The residue to notice at this site is a cysteine, the first of a closely spaced pair, sitting in a loop beside an arginine. It belongs to our target, a glutaredoxin domain-containing protein from Aquificaceae.

Here is the target: MKFLLVTQEVCPRCDRAKKLLREVQREVPFEWEEVDMYEMLDTFTYLGIATTPVLLLEDEDEDYTEEHILFMGELPRKWRLKEIIESYIEKYAEPEREAV

And here is our starting design, a 66-residue minibinder: SEERREEIMRAVLRRLLELAHENKVPLNVGKLYWTPEDRLSVREEDASEEAKRLFREAVEAFEAQQ

In silico complex, binder last:
């Protein structure tokens, strides 16, 4: 499962978010990629997002909805961020056929 | 129309980016939405007074061009 962190060049909140995601990634199995906000401008326009950073669930078809937004702005403390990511993994991971 | 809404949102977002750049701050206004009256608005929870001023300025600039 992969997330996108949408950032700007001069953005202390973005720098803190990258550090925090690297810390959580040690405890939770997920991938993430940093994307410059200007590459996501159409998505920001469509969703009405006027802040950075933004943590999104990656969509392979680039059909982003509000449900893809994990968090906007300053990311929460590590404990809370971990809970949010884990809940998205549980909710949106491809369901396996029951292996019972 | 949705095309008109997208044009307006893009114009406002572009102006917000210009204002943020001029003030040497990152984009930090929040989430924008359309009211039932078809006006662009900002969610005011947690929006700073500076963010609200920048949003009003961007909307006013757009309206002046109409």
């Amino acid at each position: 499962m992969k997330f996108l962190l949408v950032t700007q060049e001069v953005c202390p909140r973005c720098d803190r978010a990258k550090k925090l995601l690297r810390e959580v990634q040690r405890e939770v199995p997920f991938e993430w990629e940093e994307v410059d906000m200007y590459e996501m401008l159409d998505t920001f326009t469509y969703l009405g997002i006027a802040t950075t950073p933004v943590l999104l669930l990656e969509d392979e078809d680039e059909d982003y909805t509000e449900e893809h937004i994990l968090f906007m702005g300053e990311l929460p403390r590590k404990w809370r961020l971990k809970e949010i990511i884990e809940s998205y993994i549980e909710k949106y991971a491809e369901p396996e056929r029951e292996a019972v | 129309s949705e095309e008109r809404r997208e044009e307006i949102m893009r114009a406002v977002l572009r102006r917000l980016l210009e204002l943020a750049h001029e003030n040497k701050v990152p984009l930090n206004v929040g989430k924008l939405y359309w009211t039932p009256e078809d006006r662009l608005s900002v969610r005011e929870e947690d929006a700073s007074e500076e963010a609200k001023r920048l949003f009003r300025e961007a909307v006013e600039a757009f309206e002046a061009q109409q």

Every structure and every effect on binding we discuss comes from computation, not experiment. Mutations are always in the binder, and each candidate is built on and compared with the best so far, the working design.

## Candidate 1: P26S

Let's talk about P26S, which is predicted to help binding. The loop proline rests against the target's cysteine, C11. Serine keeps that contact and adds a hydrogen bond to target R13, which probably explains the gain. We carry it forward.

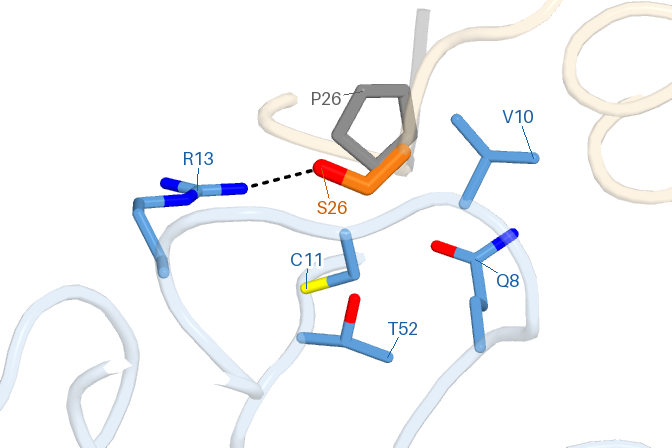
P26S near target C11 and R13, with the old side chain gray, the new one orange and target residues blue. Here and below, any dashes link polar atoms that lie close in one sampled model; only those that persist from model to model count as bonds in the text.

## Candidate 2: N28Q

N28Q leaves us with a far weaker predicted binder. The loop asparagine lies against target R13 and hydrogen-bonds to it. Glutamine's extra carbon may not fit here, but the variant has no reliable pose, so that is a guess. We keep asparagine.

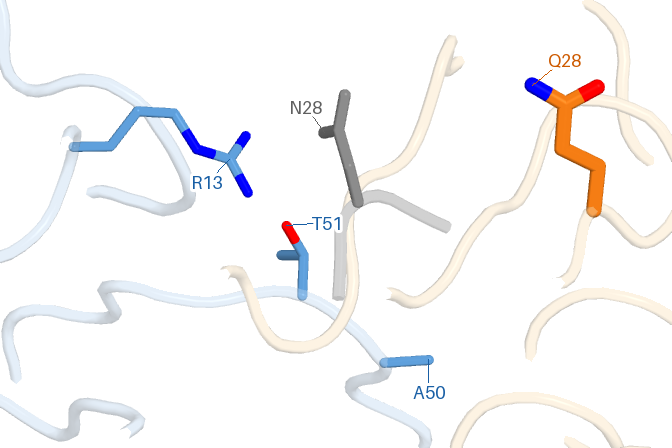
N28Q laid onto the earlier pose, near target R13, A50 and T51.

## Candidate 3: M9V

For the M9V variant, predicted affinity stays about level. In the first helix, methionine touches target T45 and G48, while the shorter valine reaches only T45. That extra reach seems to matter little, and the working design stands.

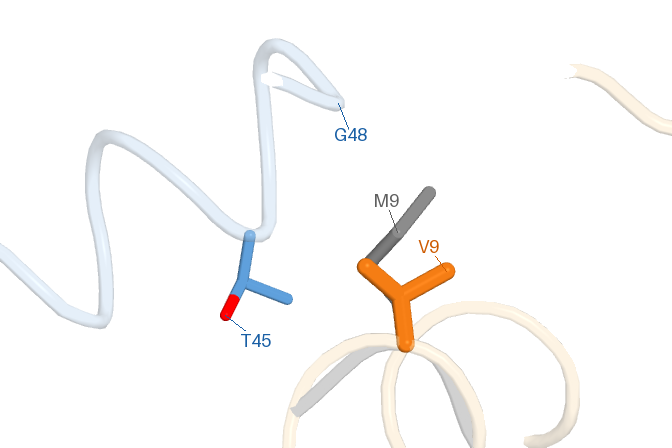
M9V beside target T45 and G48.

## Candidate 4: S26A

When we model S26A, the complex is destabilized. Alanine still touches target C11 but has no hydroxyl to bond with target R13. This supports the idea that serine offers more than small size, and we keep it.

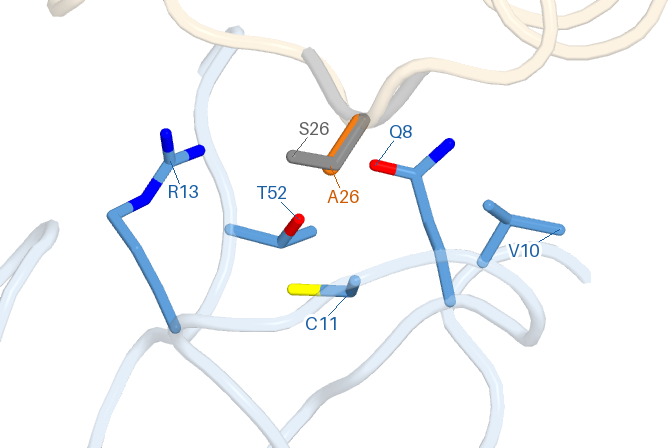
S26A near target C11 and R13.

## Candidate 5: R14P

Now R14P, which is predicted to hurt binding badly. The arginine lies against target L41. Proline only grazes that residue, though binder L17 picks up the contact. Proline also lacks the backbone NH a helix needs, so it probably distorts the first helix. Arginine stays.

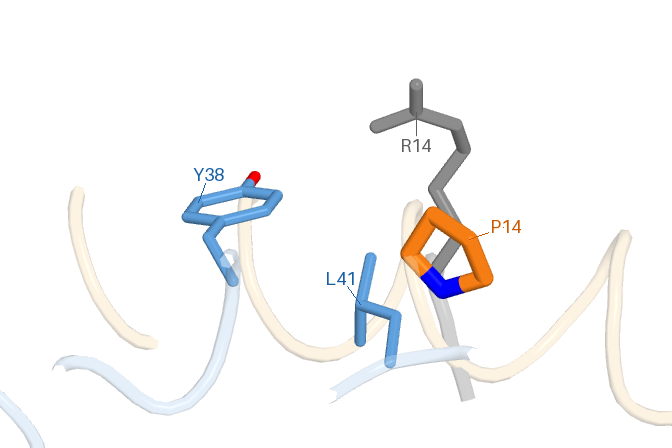
R14P near target Y38 and L41.

## Candidate 6: R10T

R10T makes a much weaker binder in the model. This first-helix arginine forms a salt bridge with target D42 and leans on target T45. Threonine barely reaches T45, and binder L13 loses target L41. A short, branched side chain seems a poor substitute in both reach and helix preference, so we drop it.

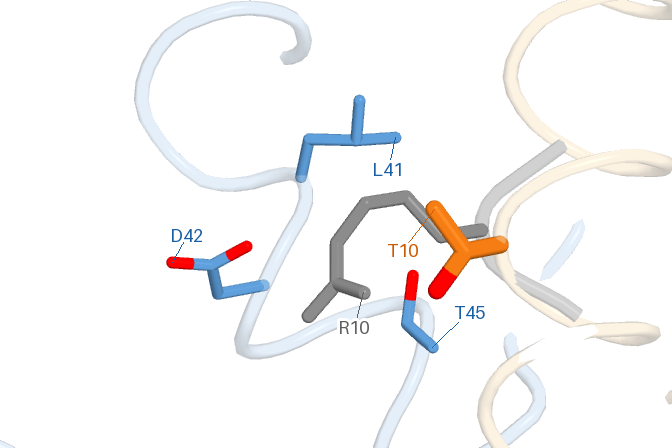
R10T near target L41, D42 and T45.

## Candidate 7: S26P+V59I

For S26P+V59I, predicted affinity falls. Restoring proline removes the hydrogen bond to target R13, while binder L13 and L27 lose contact with target T45 and Q8, respectively. Position 59, in the second helix, has no lasting target contact either way. Our earlier results point to the loss of serine, though V59I is not tested alone. We keep neither.

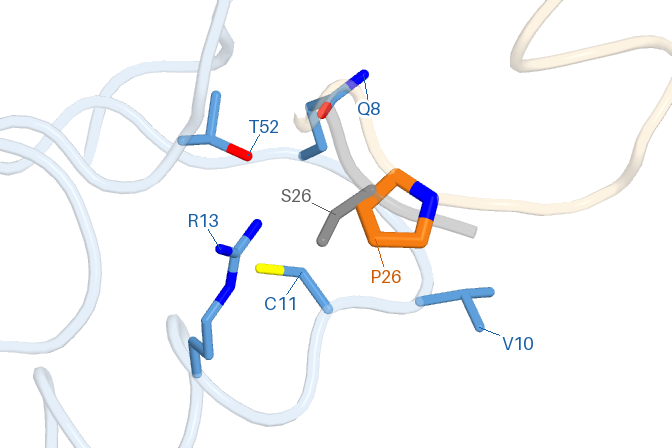
S26P near target Q8, V10, C11, R13 and T52.

## Candidate 8: L27P

Modeling L27P destabilizes the complex. This loop leucine makes backbone hydrogen bonds to target Q8, R13, T51 and T52, and nestles against target Q8, M37, A50 and T51. Proline retains only the packing on Q8, probably because its ring restricts the backbone and removes a donor. Binder N28 trades target R13 for T51 and T52, and binder H21 bonds to target E9, apparently without making up the loss. Leucine stays.

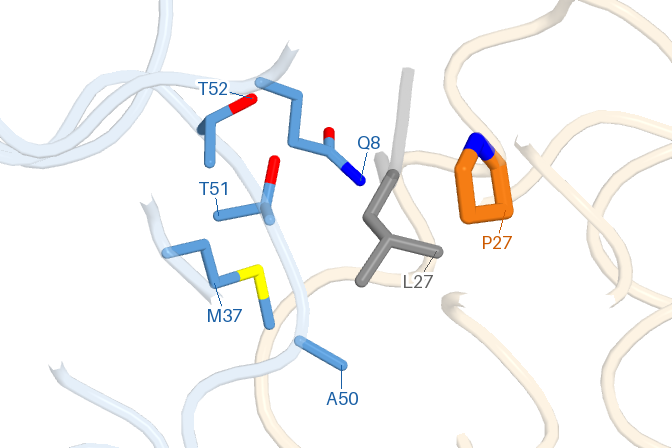
L27P among target Q8, M37, A50, T51 and T52.

## Candidate 9: K24F

Let's talk about K24F, which is predicted to hurt binding. Lysine and phenylalanine both just brush target V10 from the loop, so the contacts don't explain the difference. We keep lysine.

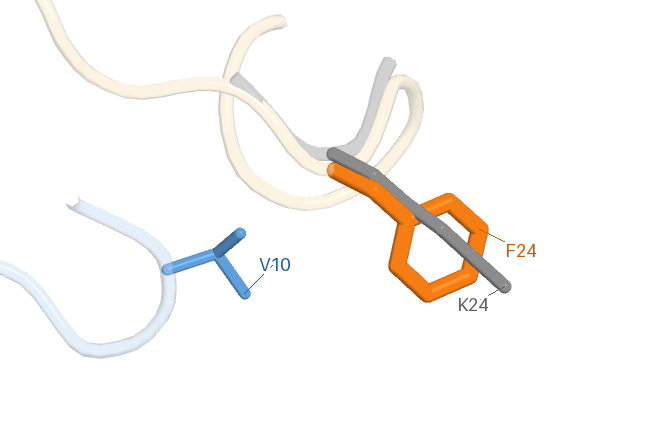
K24F beside target V10.

## Candidate 10: R10V+K24R

R10V+K24R leaves the binder weaker, by prediction. Valine touches target T45 but cannot form the salt bridge to target D42. Meanwhile, R24 gains a salt bridge with target E9, and binder L17 meets target L41. Given R10T, I suspect position 10, but we cannot separate the two mutations, and both are dropped.

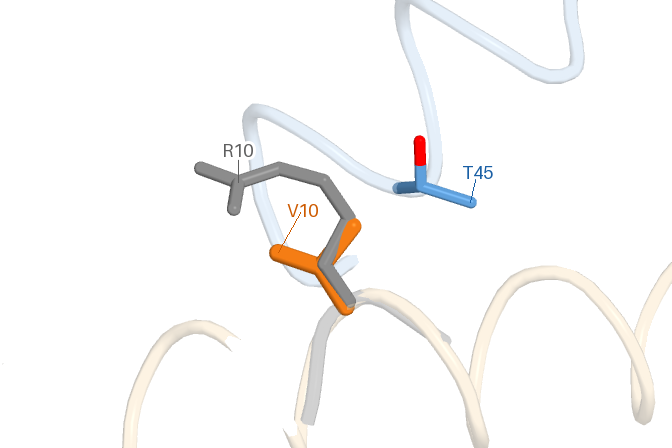
R10V beside target T45, with the old binder laid onto the new pose.

## Candidate 11: K31R

For the K31R variant, predicted affinity rises. Both loop residues form a salt bridge with target E66 and touch target M72. Arginine gives up a hydrogen bond to the backbone of target L47 but adds packing against target I49. Its broad, flat end may cover this surface better while preserving the charge. It joins the working design.

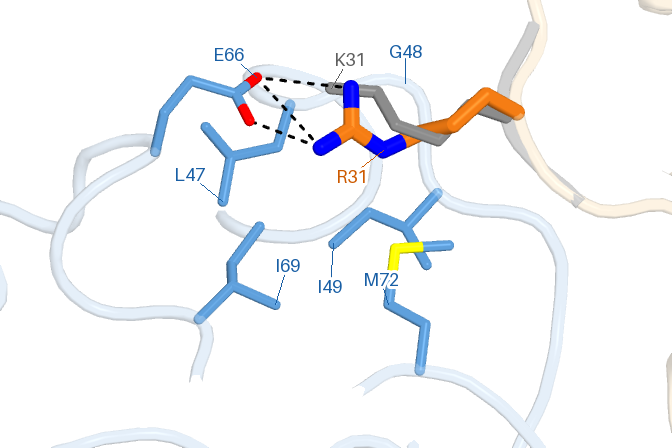
K31R among target L47, I49, E66 and M72.

## Candidate 12: M9R+N28D

When we model M9R+N28D, the complex is stabilized. Both new residues make lighter contact: R9 skims target G48, and D28 loses the hydrogen bond to target R13, although its negative charge may suit that neighbor. Binder R10 leaves target L41 and D42 for T45 and Y46, bonding to the Y46 backbone, and binder L13 also loses L41. So R10's salt bridge appears dispensable. We carry both mutations forward without knowing which deserves the credit.

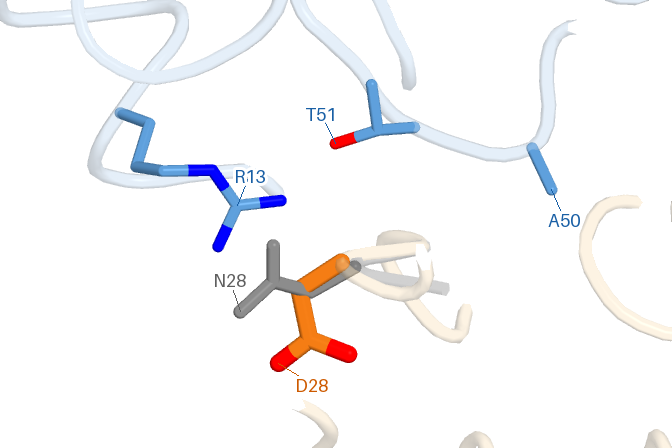
N28D near target R13, A50 and T51.

## Candidate 13: D38G

Next comes D38G, which is predicted to make essentially no difference to binding. This position sits in the binder's second strand, where neither residue holds a contact with the target. The working design is unchanged.

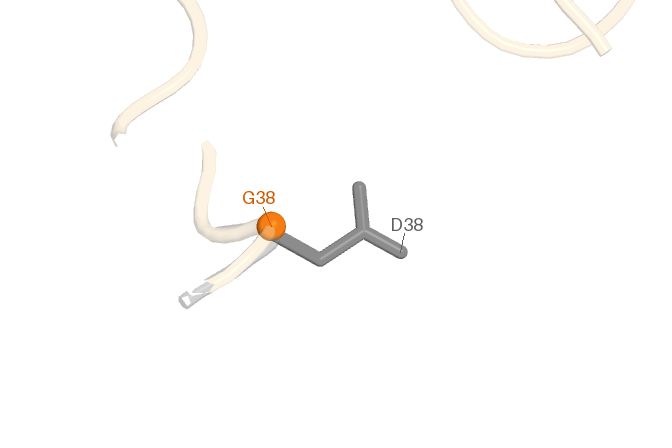
D38G, with no target residue close enough to draw.

## Candidate 14: V29L+L32V

V29L+L32V gives us a stronger predicted binder. Leucine at loop position 29 preserves the packing and backbone hydrogen bond with target A50. Valine at 32 turns a glancing contact with target G48 into a backbone hydrogen bond. Binder R31 now bonds to the backbone of target L47, while binder R10 loses its bond to target Y46. The pair may seat the loop better, since valine favors an extended backbone, but neither is tested alone. We adopt both.

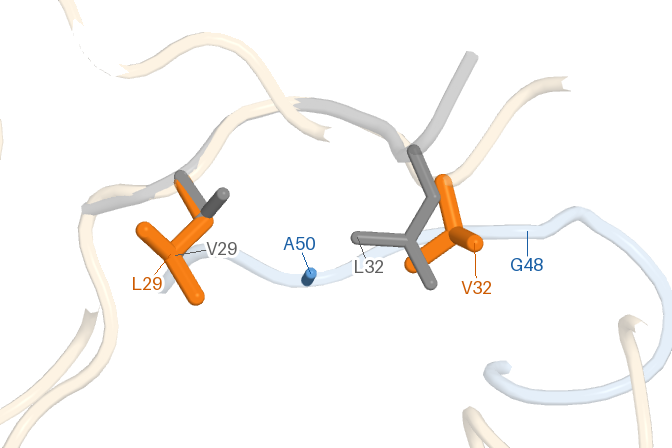
V29L+L32V beside target G48 and A50.

## Candidate 15: L16V+K24H

For L16V+K24H, predicted affinity falls. In the first helix, valine loses leucine's faint contact with target A50. Binder K24 by now forms a salt bridge with target E9, whereas the shorter, mostly neutral histidine only brushes target E9 and V10. Either loss could matter, and we keep neither mutation.

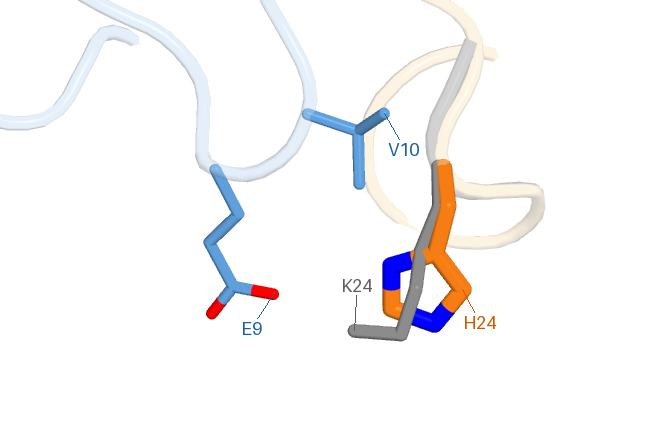
K24H near target E9 and V10.

## Candidate 16: R5K

With R5K modeled, the complex is essentially unaffected. The swap preserves charge early in the first helix, and neither side chain steadily touches the target. We leave arginine in place.

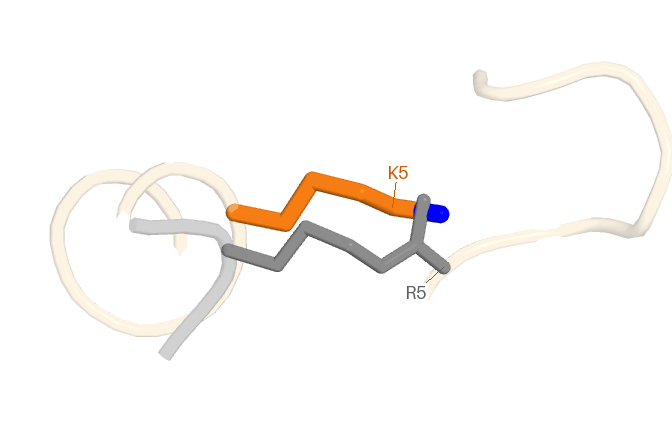
R5K, with no target residue near enough to show.

## Candidate 17: L13F

Let's talk about L13F, which is predicted to hurt binding severely. This first-helix leucine sits against target T45, G48, I49 and A50. Phenylalanine keeps these and adds target F44, but its neighbors rearrange. Binder R10 loses target Y46, binder R14 loses its salt bridge to target D42, and binder L17 trades target F44 for Y38. Binder L27 and R31 gain some packing, yet the ring probably pushes the helix out of position. Leucine stays.

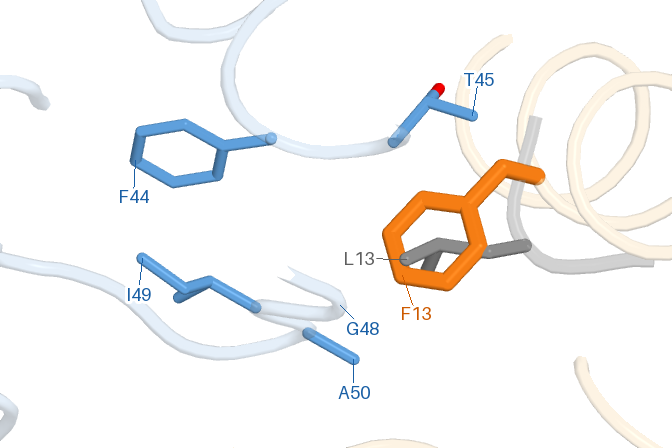
L13F among target F44, T45, G48, I49 and A50.

## What the target wants

Our best design is candidate 14, carrying M9R+P26S+N28D+V29L+K31R+L32V. It is predicted to bind far better than the start, with a confidently modeled interface.

Here is its sequence: SEERREEIRRAVLRRLLELAHENKVSLDLGRVYWTPEDRLSVREEDASEEAKRLFREAVEAFEAQQ

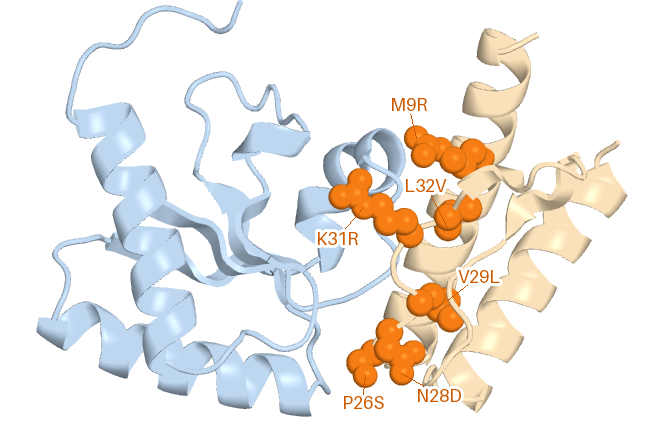
The final complex, with the target pale blue, the binder pale orange and side chains that differ from the start as orange spheres.

The predictions favor a binder loop that pairs with the target's backbone: L27 with target T52, L29 and G30 with target A50, and V32 with target G48. Aliphatic side chains suit positions 27, 29 and 32. Around them, the models prefer a small hydroxyl at 26 beside target C11 and R13, arginine at 31 for target E66 and M72, and lysine at 24 near target E9. Aspartate at 28 and arginine at 9 are supported only as a pair.

On the binder's first helix, the predictions favor leucine at 13, against target T45 and G48 to A50, with binder L17 covering target M37, L41 and F44. Long arginines suit position 10, against target T45 and Y46, and position 14, against target L41 and D42.

They argue against proline at binder positions 14, 26 and 27, short branched residues at 10, phenylalanine at 13 or 24, and, less certainly, glutamine at 28. Above all, they favor side chains that fit while leaving their neighbors' grip on the target intact.